The binder covers a surface of a HicA family addiction module toxin that runs from a glycine-rich loop, across several strands and another loop, to one face of a helix. It is an antibody Fv, with a heavy and a light chain.

Target sequence: MKVKQFIQKLRKVGVEIVEGRGKGGHVLAKYNGKQTTIPIHGDADMGNIFLKKICKQLGIKFEDI

Starting binder: VH: QVQLVQSGAEVKKPGSSVKVSCKASGGSLSTTPVSWVRQAPGQGLEWMGWIYATVDYANYAQKFQGRVIITADESSNTAYMELNSLKSEDTAVYYCAKAPGFSEEEEYEDVGGALAIWGQGTMVTVSS VL: DIVLTQTPLSLPVSLGDQASISCRSSQSLLLSDGTNSLHWYLQKPGQSPKLLIYKASNRLSGVPDRFSGSGSGTDFTLKISRVEAEDLGVYFCSQVSSTFRTTFGAGTKLELK

A model of the two together, with the target as the first chain:
């Protein structure tokens, strides 16, 4: 799954996505008092292991998105 | 802006291991990946891998897969690179480097993963 | 793996000369957002590398305007309009993949004749 598709799925389950003051590159994901940055540069594809670790950091099951 | 300060020079014997530290100050290490890059004397730059500290996830260049371990400790704002089974050809300066981090407050240039911030380098000498 | 080929490997110049350094990629570096993931660094003797140009043509803040980058896809060029003593050193091109994996060219040594 590409990172941009993953972010769209996070939005659908209620994750807040915050852009920084830079010209892109990363976003901040916030959910239930937890947060992490997610790379959005280009057509980033970090693999499902990375995406599962993002979900774990946010307290979300990867299979639920 | 983030500054990266590395541990001091080391002299190692073949077959041993080295662990180099990279401490960030003036900002969080966690907002973009930390890369490790080495340079043998008189030679070019060689990317070894990176770590995304927030999620404790590392990615390695194929050449170093199985010999390098890249870790991070968010509480001390420090990344580490450990290289095992050292050989004389591992003699090099080892750098940590990263792109500018995410910020809600400061404007920063999106350099597209380019390494804008570099540590001072750590000389590792492998000799008998 | 993406291979970057720099030419020349050594570039002797006089101060005030124009210098031109080529970087050719084995694969296109053009990303889906229309940018090229090709970057240029200068390493002066005894120093860490410094980023000069990012995304093929963008000067990092503080880099003099005598430096310019151009090209797209597989062929890229760094030009210095008037070489100064502080510009001497080794220039590296670099690419960053969609998985943030990085490779470097072999370097071009800019040195006085």
């Amino acid at each position: 799954m590409k990172v941009k598709q993953f972010i769209q799925k996070l939005r659908k389950v209620g994750v807040e996505i915050v852009e920084g003051r830079g010209k892109g590159g990363h976003v901040l994901a916030k959910y239930n008092g937890k947060q992490t940055t997610i790379p959005i540069h280009g057509d980033a594809d970090m693999g499902n292991i990375f995406l599962k670790k993002i979900c774990k950091q946010l307290g979300i099951k990867f299979e639920d998105i | 802006q983030v500054q990266l300060v590395q541990s001091g020079a080391e002299v190692k014997k073949p077959g041993s291991s080295v662990k180099v530290s990279c401490k960030a100050s003036g900002g969080s290490l966690s907002t973009t990946p930390v890369s490790w890059v080495r340079q043998a004397p008189g030679q070019g730059l060689e990317w070894m891998g990176w770590i995304y500290a927030t999620v404790d996830y590392a990615n390695y260049a194929q050449k170093f897969q199985g010999r390098v371990i890249i870790t991070a400790d968010e509480s001390s704002n420090t990344a580490y690179m450990e290289l095992n089974s050292l050989k004389s050809e591992d003699t090099a300066v080892y750098y940590c480097a990263k792109a500018p981090g995410f910020s809600e407050e400061e404007e920063y240039e999106d350099v597209g993963g380019a390494l804008a911030i570099w540590g001072q380098g750590t000389m590792v000498t492998v000799s008998s | 793996d993406i291979v970057l080929t720099q030419t020349p490997l050594s570039l002797p110049v006089s101060l005030g000369d124009q210098a031109s350094i080529s970087c050719r990629s084995s694969q296109s570096l053009l990303l889906s957002d229309g940018t090229n993931s090709l970057h240029w660094y200068l390493q002066k003797p005894g120093q860490s590398p410094k980023l000069l140009i990012y995304k093929a043509s963008n000067r990092l803040s503080g880099v003099p305007d005598r430096f310019s980058g151009s090209g797209s896809g597989t062929d890229f060029t760094l030009k210095i309009s008037r070489v100064e003593a502080e510009d001497l050193g080794v220039y590296f091109c670099s690419q960053v993949s969609s998985t943030f994996r990085t490779t470097f060219g072999a370097g071009t040594k800019l040195e006085l004749k």

The structures are computed, not measured, and every effect on binding is judged from how a prediction model rates the interface. Numbering is sequential along each chain. Binder residues are marked heavy or light, and all others belong to the target.

At the start, heavy CDR2 lies against M46, the strand at T36 and T37, and the helix from I49 to Q57. Heavy CDR3 covers much of the stretch from V18 to K30, while the light chain meets the loop around H41 and D45. Each step edits the incumbent, the best design so far.

What does heavy D56P do in CDR2?

The modelled interface deteriorates, and the edit is dropped. The aspartate only grazes K53, whereas the proline's backbone hydrogen bonds to it. Other contacts appear too, but heavy V55 leaves I54, and heavy E104 loses both V18 and its salt bridge to K30. Proline restricts the backbone and may shift how the binder sits.

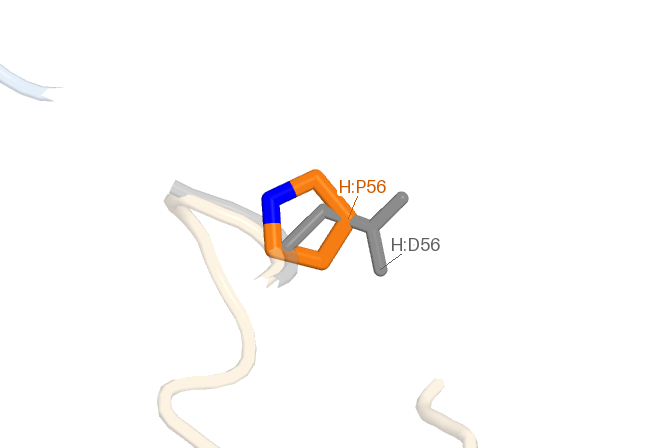
Heavy D56P is shown with the old side chain gray and the new one orange; target residues, blue in close-ups, are too distant to appear here. Only one of the repeated predictions is pictured each time, with dashes for its possible hydrogen bonds; the discussion ignores those that don't recur across predictions.

How does the neighbouring edit, heavy Y57Q, fare?

It is expected to give a weaker binder, so the tyrosine stays. The aromatic ring rests against I49, F50 and K53 on the helix, and of these glutamine keeps only F50. A narrow, polar side chain probably cannot cover this largely nonpolar patch as a ring does.

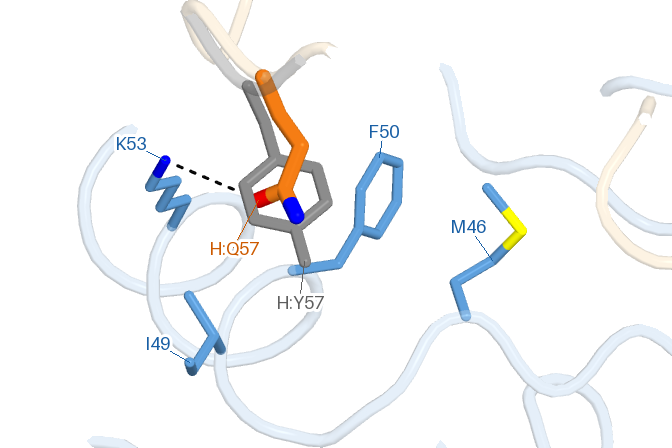
Heavy Y57Q appears beside target M46, I49, F50 and K53.

What happens with heavy F102I in CDR3?

The predicted interface deteriorates, and the starting design remains the incumbent. Phenylalanine spreads over E19, G20, H26, V27, L28 and T37, while isoleucine reaches just H26 and V27. The backbone hydrogen bond between heavy S103 and R21 also goes. Both side chains are hydrophobic, so the ring's size and flat shape seem to be what matters.

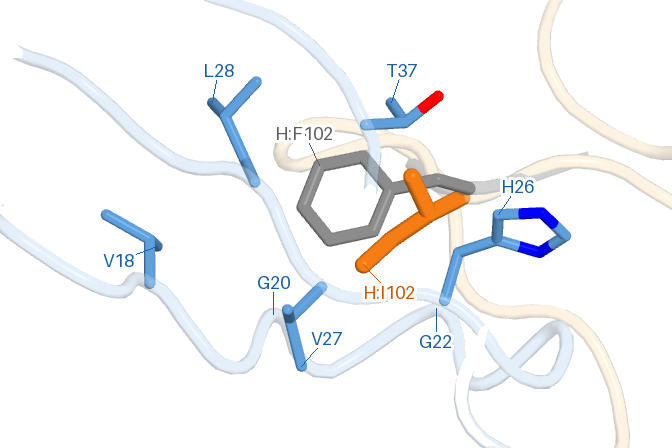
Heavy F102I is drawn with target residues including G20, H26, V27, L28 and T37.

What comes of exchanging one ring for another with heavy Y52H?

This design is expected to be a stronger binder and becomes the incumbent. Histidine keeps the tyrosine's hydrogen bond to the T37 backbone and its contact with F50, but gives up H26 and P39. Nearby, heavy V55 now touches Q57, and the heavy D56 backbone bonds to K53. The smaller ring may let CDR2 settle closer to the helix.

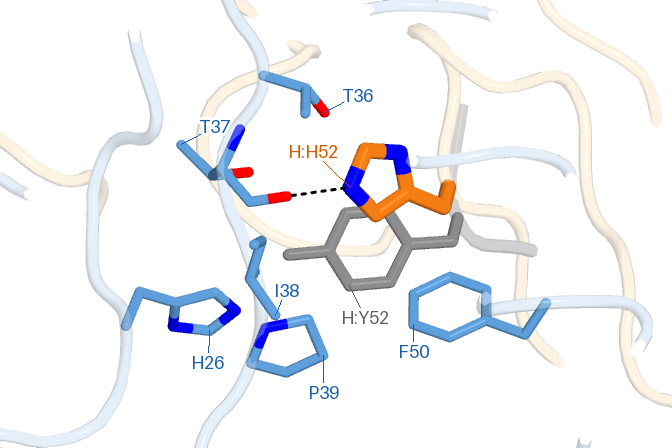
Heavy Y52H sits among target H26, T37, P39 and F50.

Does light D33P, in CDR1, make a difference?

The modelled interface is about the same, and the edit is not kept. Neither aspartate nor proline has a consistent contact with the target. The adjacent light S32 loses a hydrogen bond to D43, apparently at little cost.

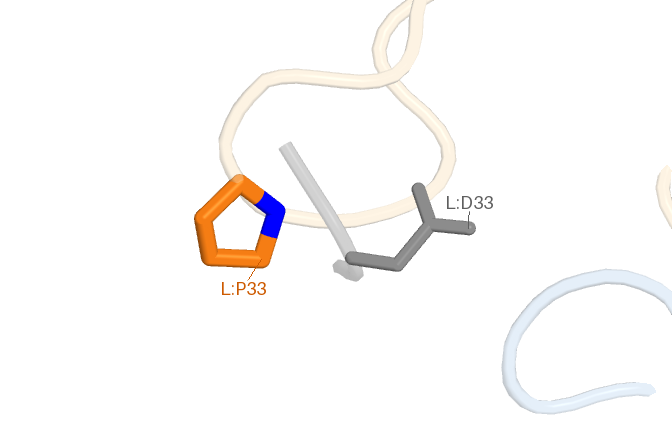
Light D33P is shown with the old binder overlaid on the new pose and no target residue near enough to draw.

What is the effect of heavy V55I?

The computed interface improves, so this edit joins heavy Y52H in the incumbent. Isoleucine touches the same helix residues as valine: F50, K53, I54 and Q57. Elsewhere, heavy E104 gains L28, and the heavy S30 backbone loses a hydrogen bond to T37. With its partners unchanged, the extra carbon plausibly just fills the space against the helix more snugly.

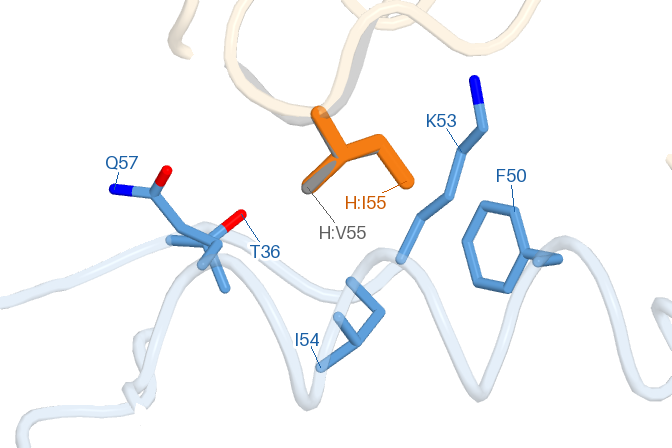
Heavy V55I faces target T36, F50, K53, I54 and Q57.

And heavy T32L, in CDR1?

Predicted binding holds level, and the incumbent keeps its threonine. Either side chain lies against H26. Heavy H52 gains a hydrogen bond to T37 but loses F50, and heavy F102 slips off V18, so the larger, greasier residue seems to rearrange contacts without net benefit.

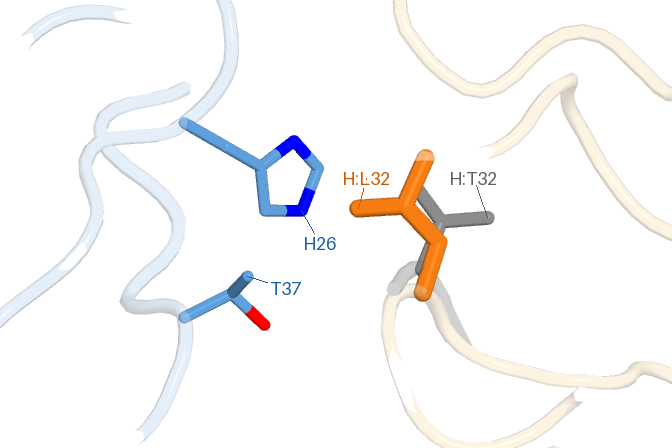
Heavy T32L is seen with target H26 and T37.

What follows when heavy A99E puts a charge in CDR3?

A stronger binder is expected, and the edit is carried forward. Alanine makes no lasting contact, but glutamate reaches H26, lies against it and hydrogen bonds to it. A carboxylate is a good acceptor for a histidine ring's NH, which likely explains the gain. The light chain adjusts too: light L31 and light S32 gain contacts with D43, while light V96 loses a backbone hydrogen bond to H41.

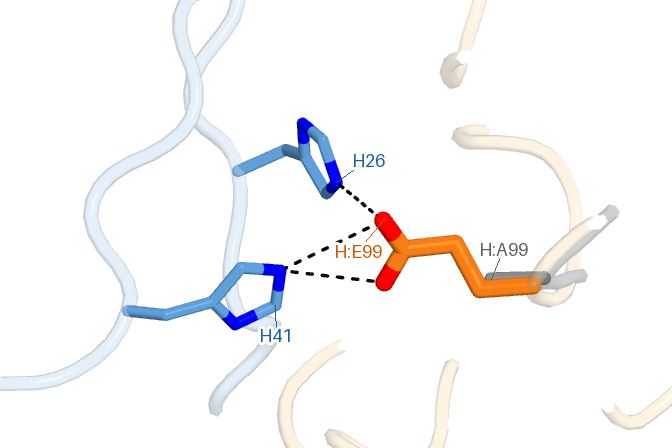
Heavy A99E is shown near target H26 and H41.

Where does heavy P33M lead?

The modelled interface improves, making this the new incumbent. Proline touches H26, whereas the longer, flexible methionine extends to P39. That hydrophobic pairing may outweigh the accompanying losses, the hydrogen bond from heavy D110 to the G25 backbone and the contact of light S98 with D43. Freeing the CDR1 backbone from proline could also contribute.

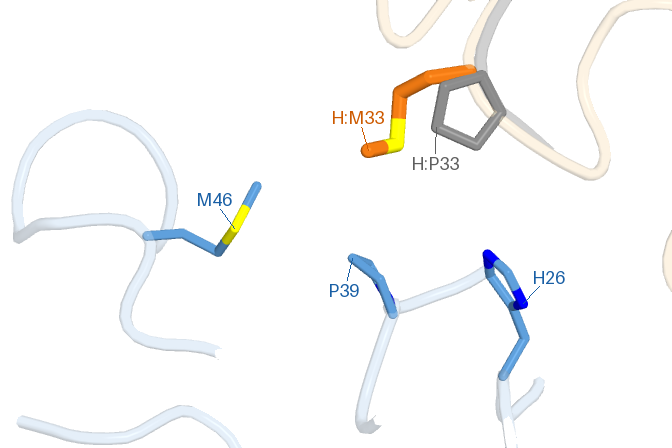
Heavy P33M appears with target H26, P39 and M46.

How does the design respond to light F100N in CDR3?

It is expected to bind about as well as the incumbent, which stays in place. Phenylalanine covers P39, H41 and M46, and asparagine retains only M46. The contacts do not explain why that loss costs so little, but this ring appears more dispensable than those of heavy Y57 and heavy F102.

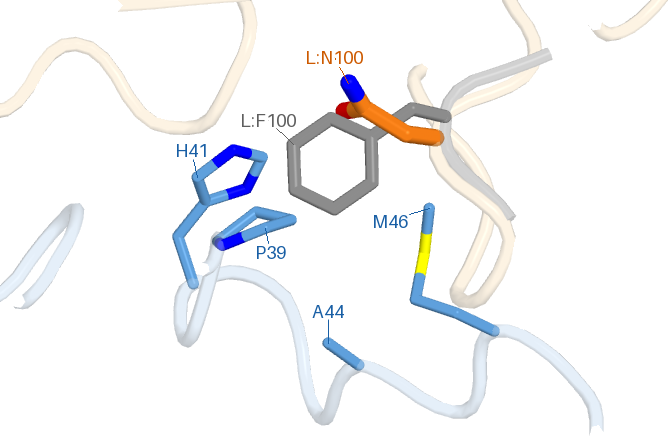
Light F100N is drawn beside target P39, H41, A44 and M46.

What about the added methyl group of light S32T?

The computed interface neither improves nor deteriorates appreciably, so serine remains. Threonine preserves the backbone and side-chain hydrogen bonds to D43 and adds some packing there, while the heavy G112 backbone picks up a bond to H41. Both residues offer a hydroxyl, and the methyl seems to add little.

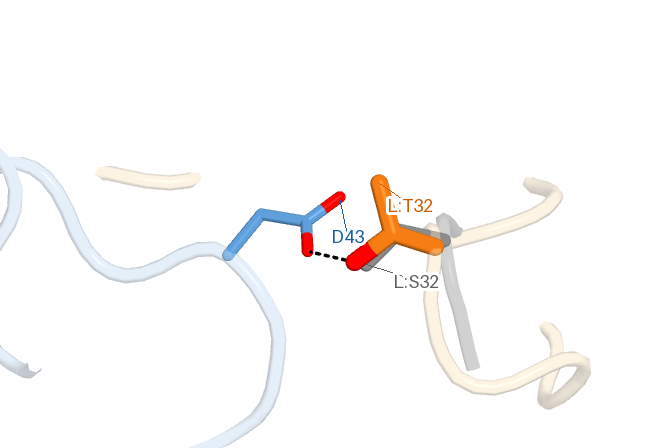
Light S32T lies next to target D43.

What does heavy I55K do against the helix?

The result is expected to be a far weaker binder, and isoleucine is retained. Lysine still touches F50, K53 and I54, but it leaves Q57 and hydrogen bonds to T36 and the T37 backbone. Meanwhile heavy H52 loses its own bond to that backbone, heavy T54 loses T36, and heavy M33 loses P39. A long, charged side chain in this mostly nonpolar site probably pays to shed water and displaces its neighbours, costs that the new hydrogen bonds do not repay.

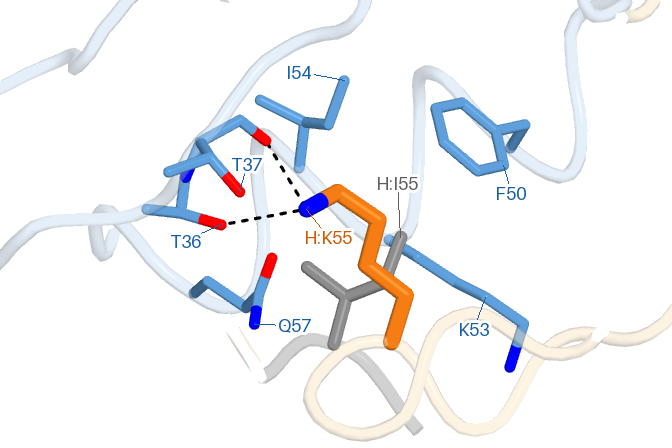
Heavy I55K is shown among target T36, T37, F50, K53, I54 and Q57.

Does removing a charge with heavy D110N matter?

The prediction is essentially unchanged, and the incumbent stands. Aspartate lies along K23 and G25 and hydrogen bonds to H41. Asparagine instead bonds to the K23 backbone and touches G24, while heavy Y108 gains R21. One set of loop contacts seems to substitute for another, suggesting that the charge is not essential.

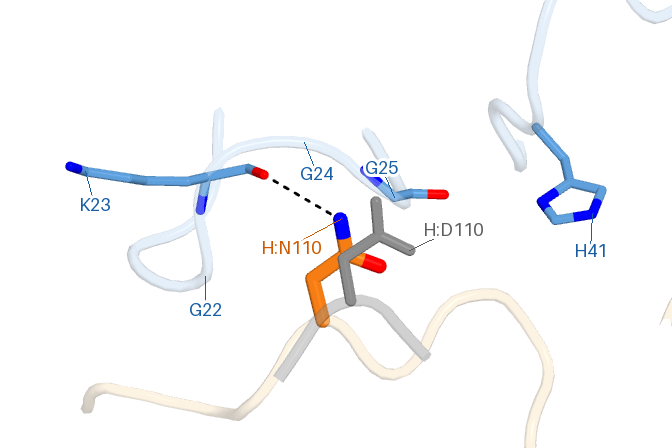
Heavy D110N appears with target G22, K23, G24, G25 and H41.

How does heavy T54V compare with the incumbent?

The two are expected to bind similarly, so this step is not adopted. Valine has nearly the shape of threonine, with a methyl in place of the hydroxyl, and it meets the same T36 and Q57. Shape may count for more than polarity here.

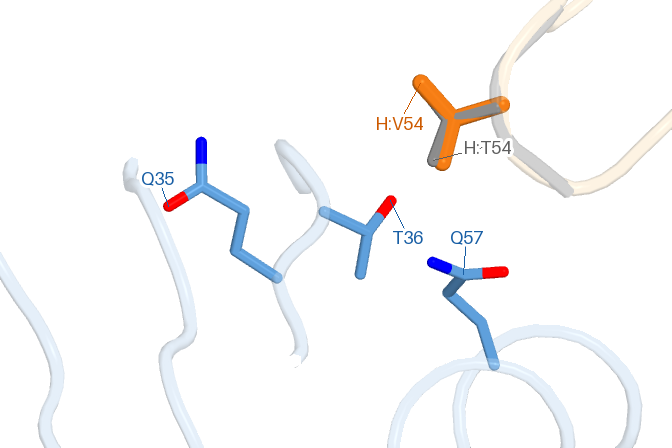
Heavy T54V sits by target Q35, T36 and Q57.

What results from light L31I?

The modelled interface stays much as it is, and leucine is kept. Both isomers touch G42. Heavy D110 gains a hydrogen bond to the G25 backbone, and the heavy G112 backbone gains one to H41, without evident benefit.

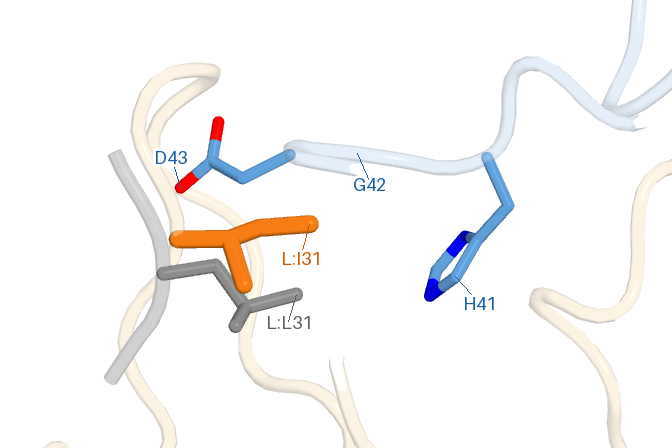
Light L31I is seen alongside target H41, G42 and D43.

Which design comes out best overall?

It carries heavy P33M + Y52H + V55I + A99E with an unchanged light chain. It is expected to be a far stronger binder than the start, and its interface is predicted with confidence.

Final binder: VH: QVQLVQSGAEVKKPGSSVKVSCKASGGSLSTTMVSWVRQAPGQGLEWMGWIHATIDYANYAQKFQGRVIITADESSNTAYMELNSLKSEDTAVYYCAKEPGFSEEEEYEDVGGALAIWGQGTMVTVSS VL: DIVLTQTPLSLPVSLGDQASISCRSSQSLLLSDGTNSLHWYLQKPGQSPKLLIYKASNRLSGVPDRFSGSGSGTDFTLKISRVEAEDLGVYFCSQVSSTFRTTFGAGTKLELK

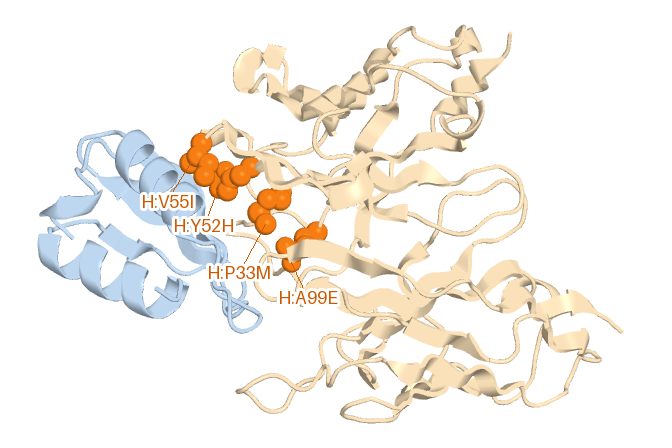
The whole final complex shows the target in pale blue, the binder in pale orange and the side chains that differ from the start as orange spheres.

What does this target want from a binder?

The predictions favor close, largely hydrophobic packing by the heavy chain. Against the helix around F50, that means an aromatic ring at heavy 57 and a branched nonpolar residue at heavy 55, with isoleucine ahead of valine. Over the strand from H26 to L28, it means a broad ring at heavy 102. Between these patches, they favor histidine at heavy 52 bonding to the T37 backbone, glutamate at heavy 99 bonding to H26, and methionine at heavy 33 reaching P39.

The substitutions tried at heavy 32, 54 and 110 and at light 31, 32, 33 and 100 make little predicted difference. What the predictions argue against is replacing the ring at heavy 57 or heavy 102 with a smaller, nonaromatic side chain, putting proline at heavy 56 and, above all, placing lysine at heavy 55.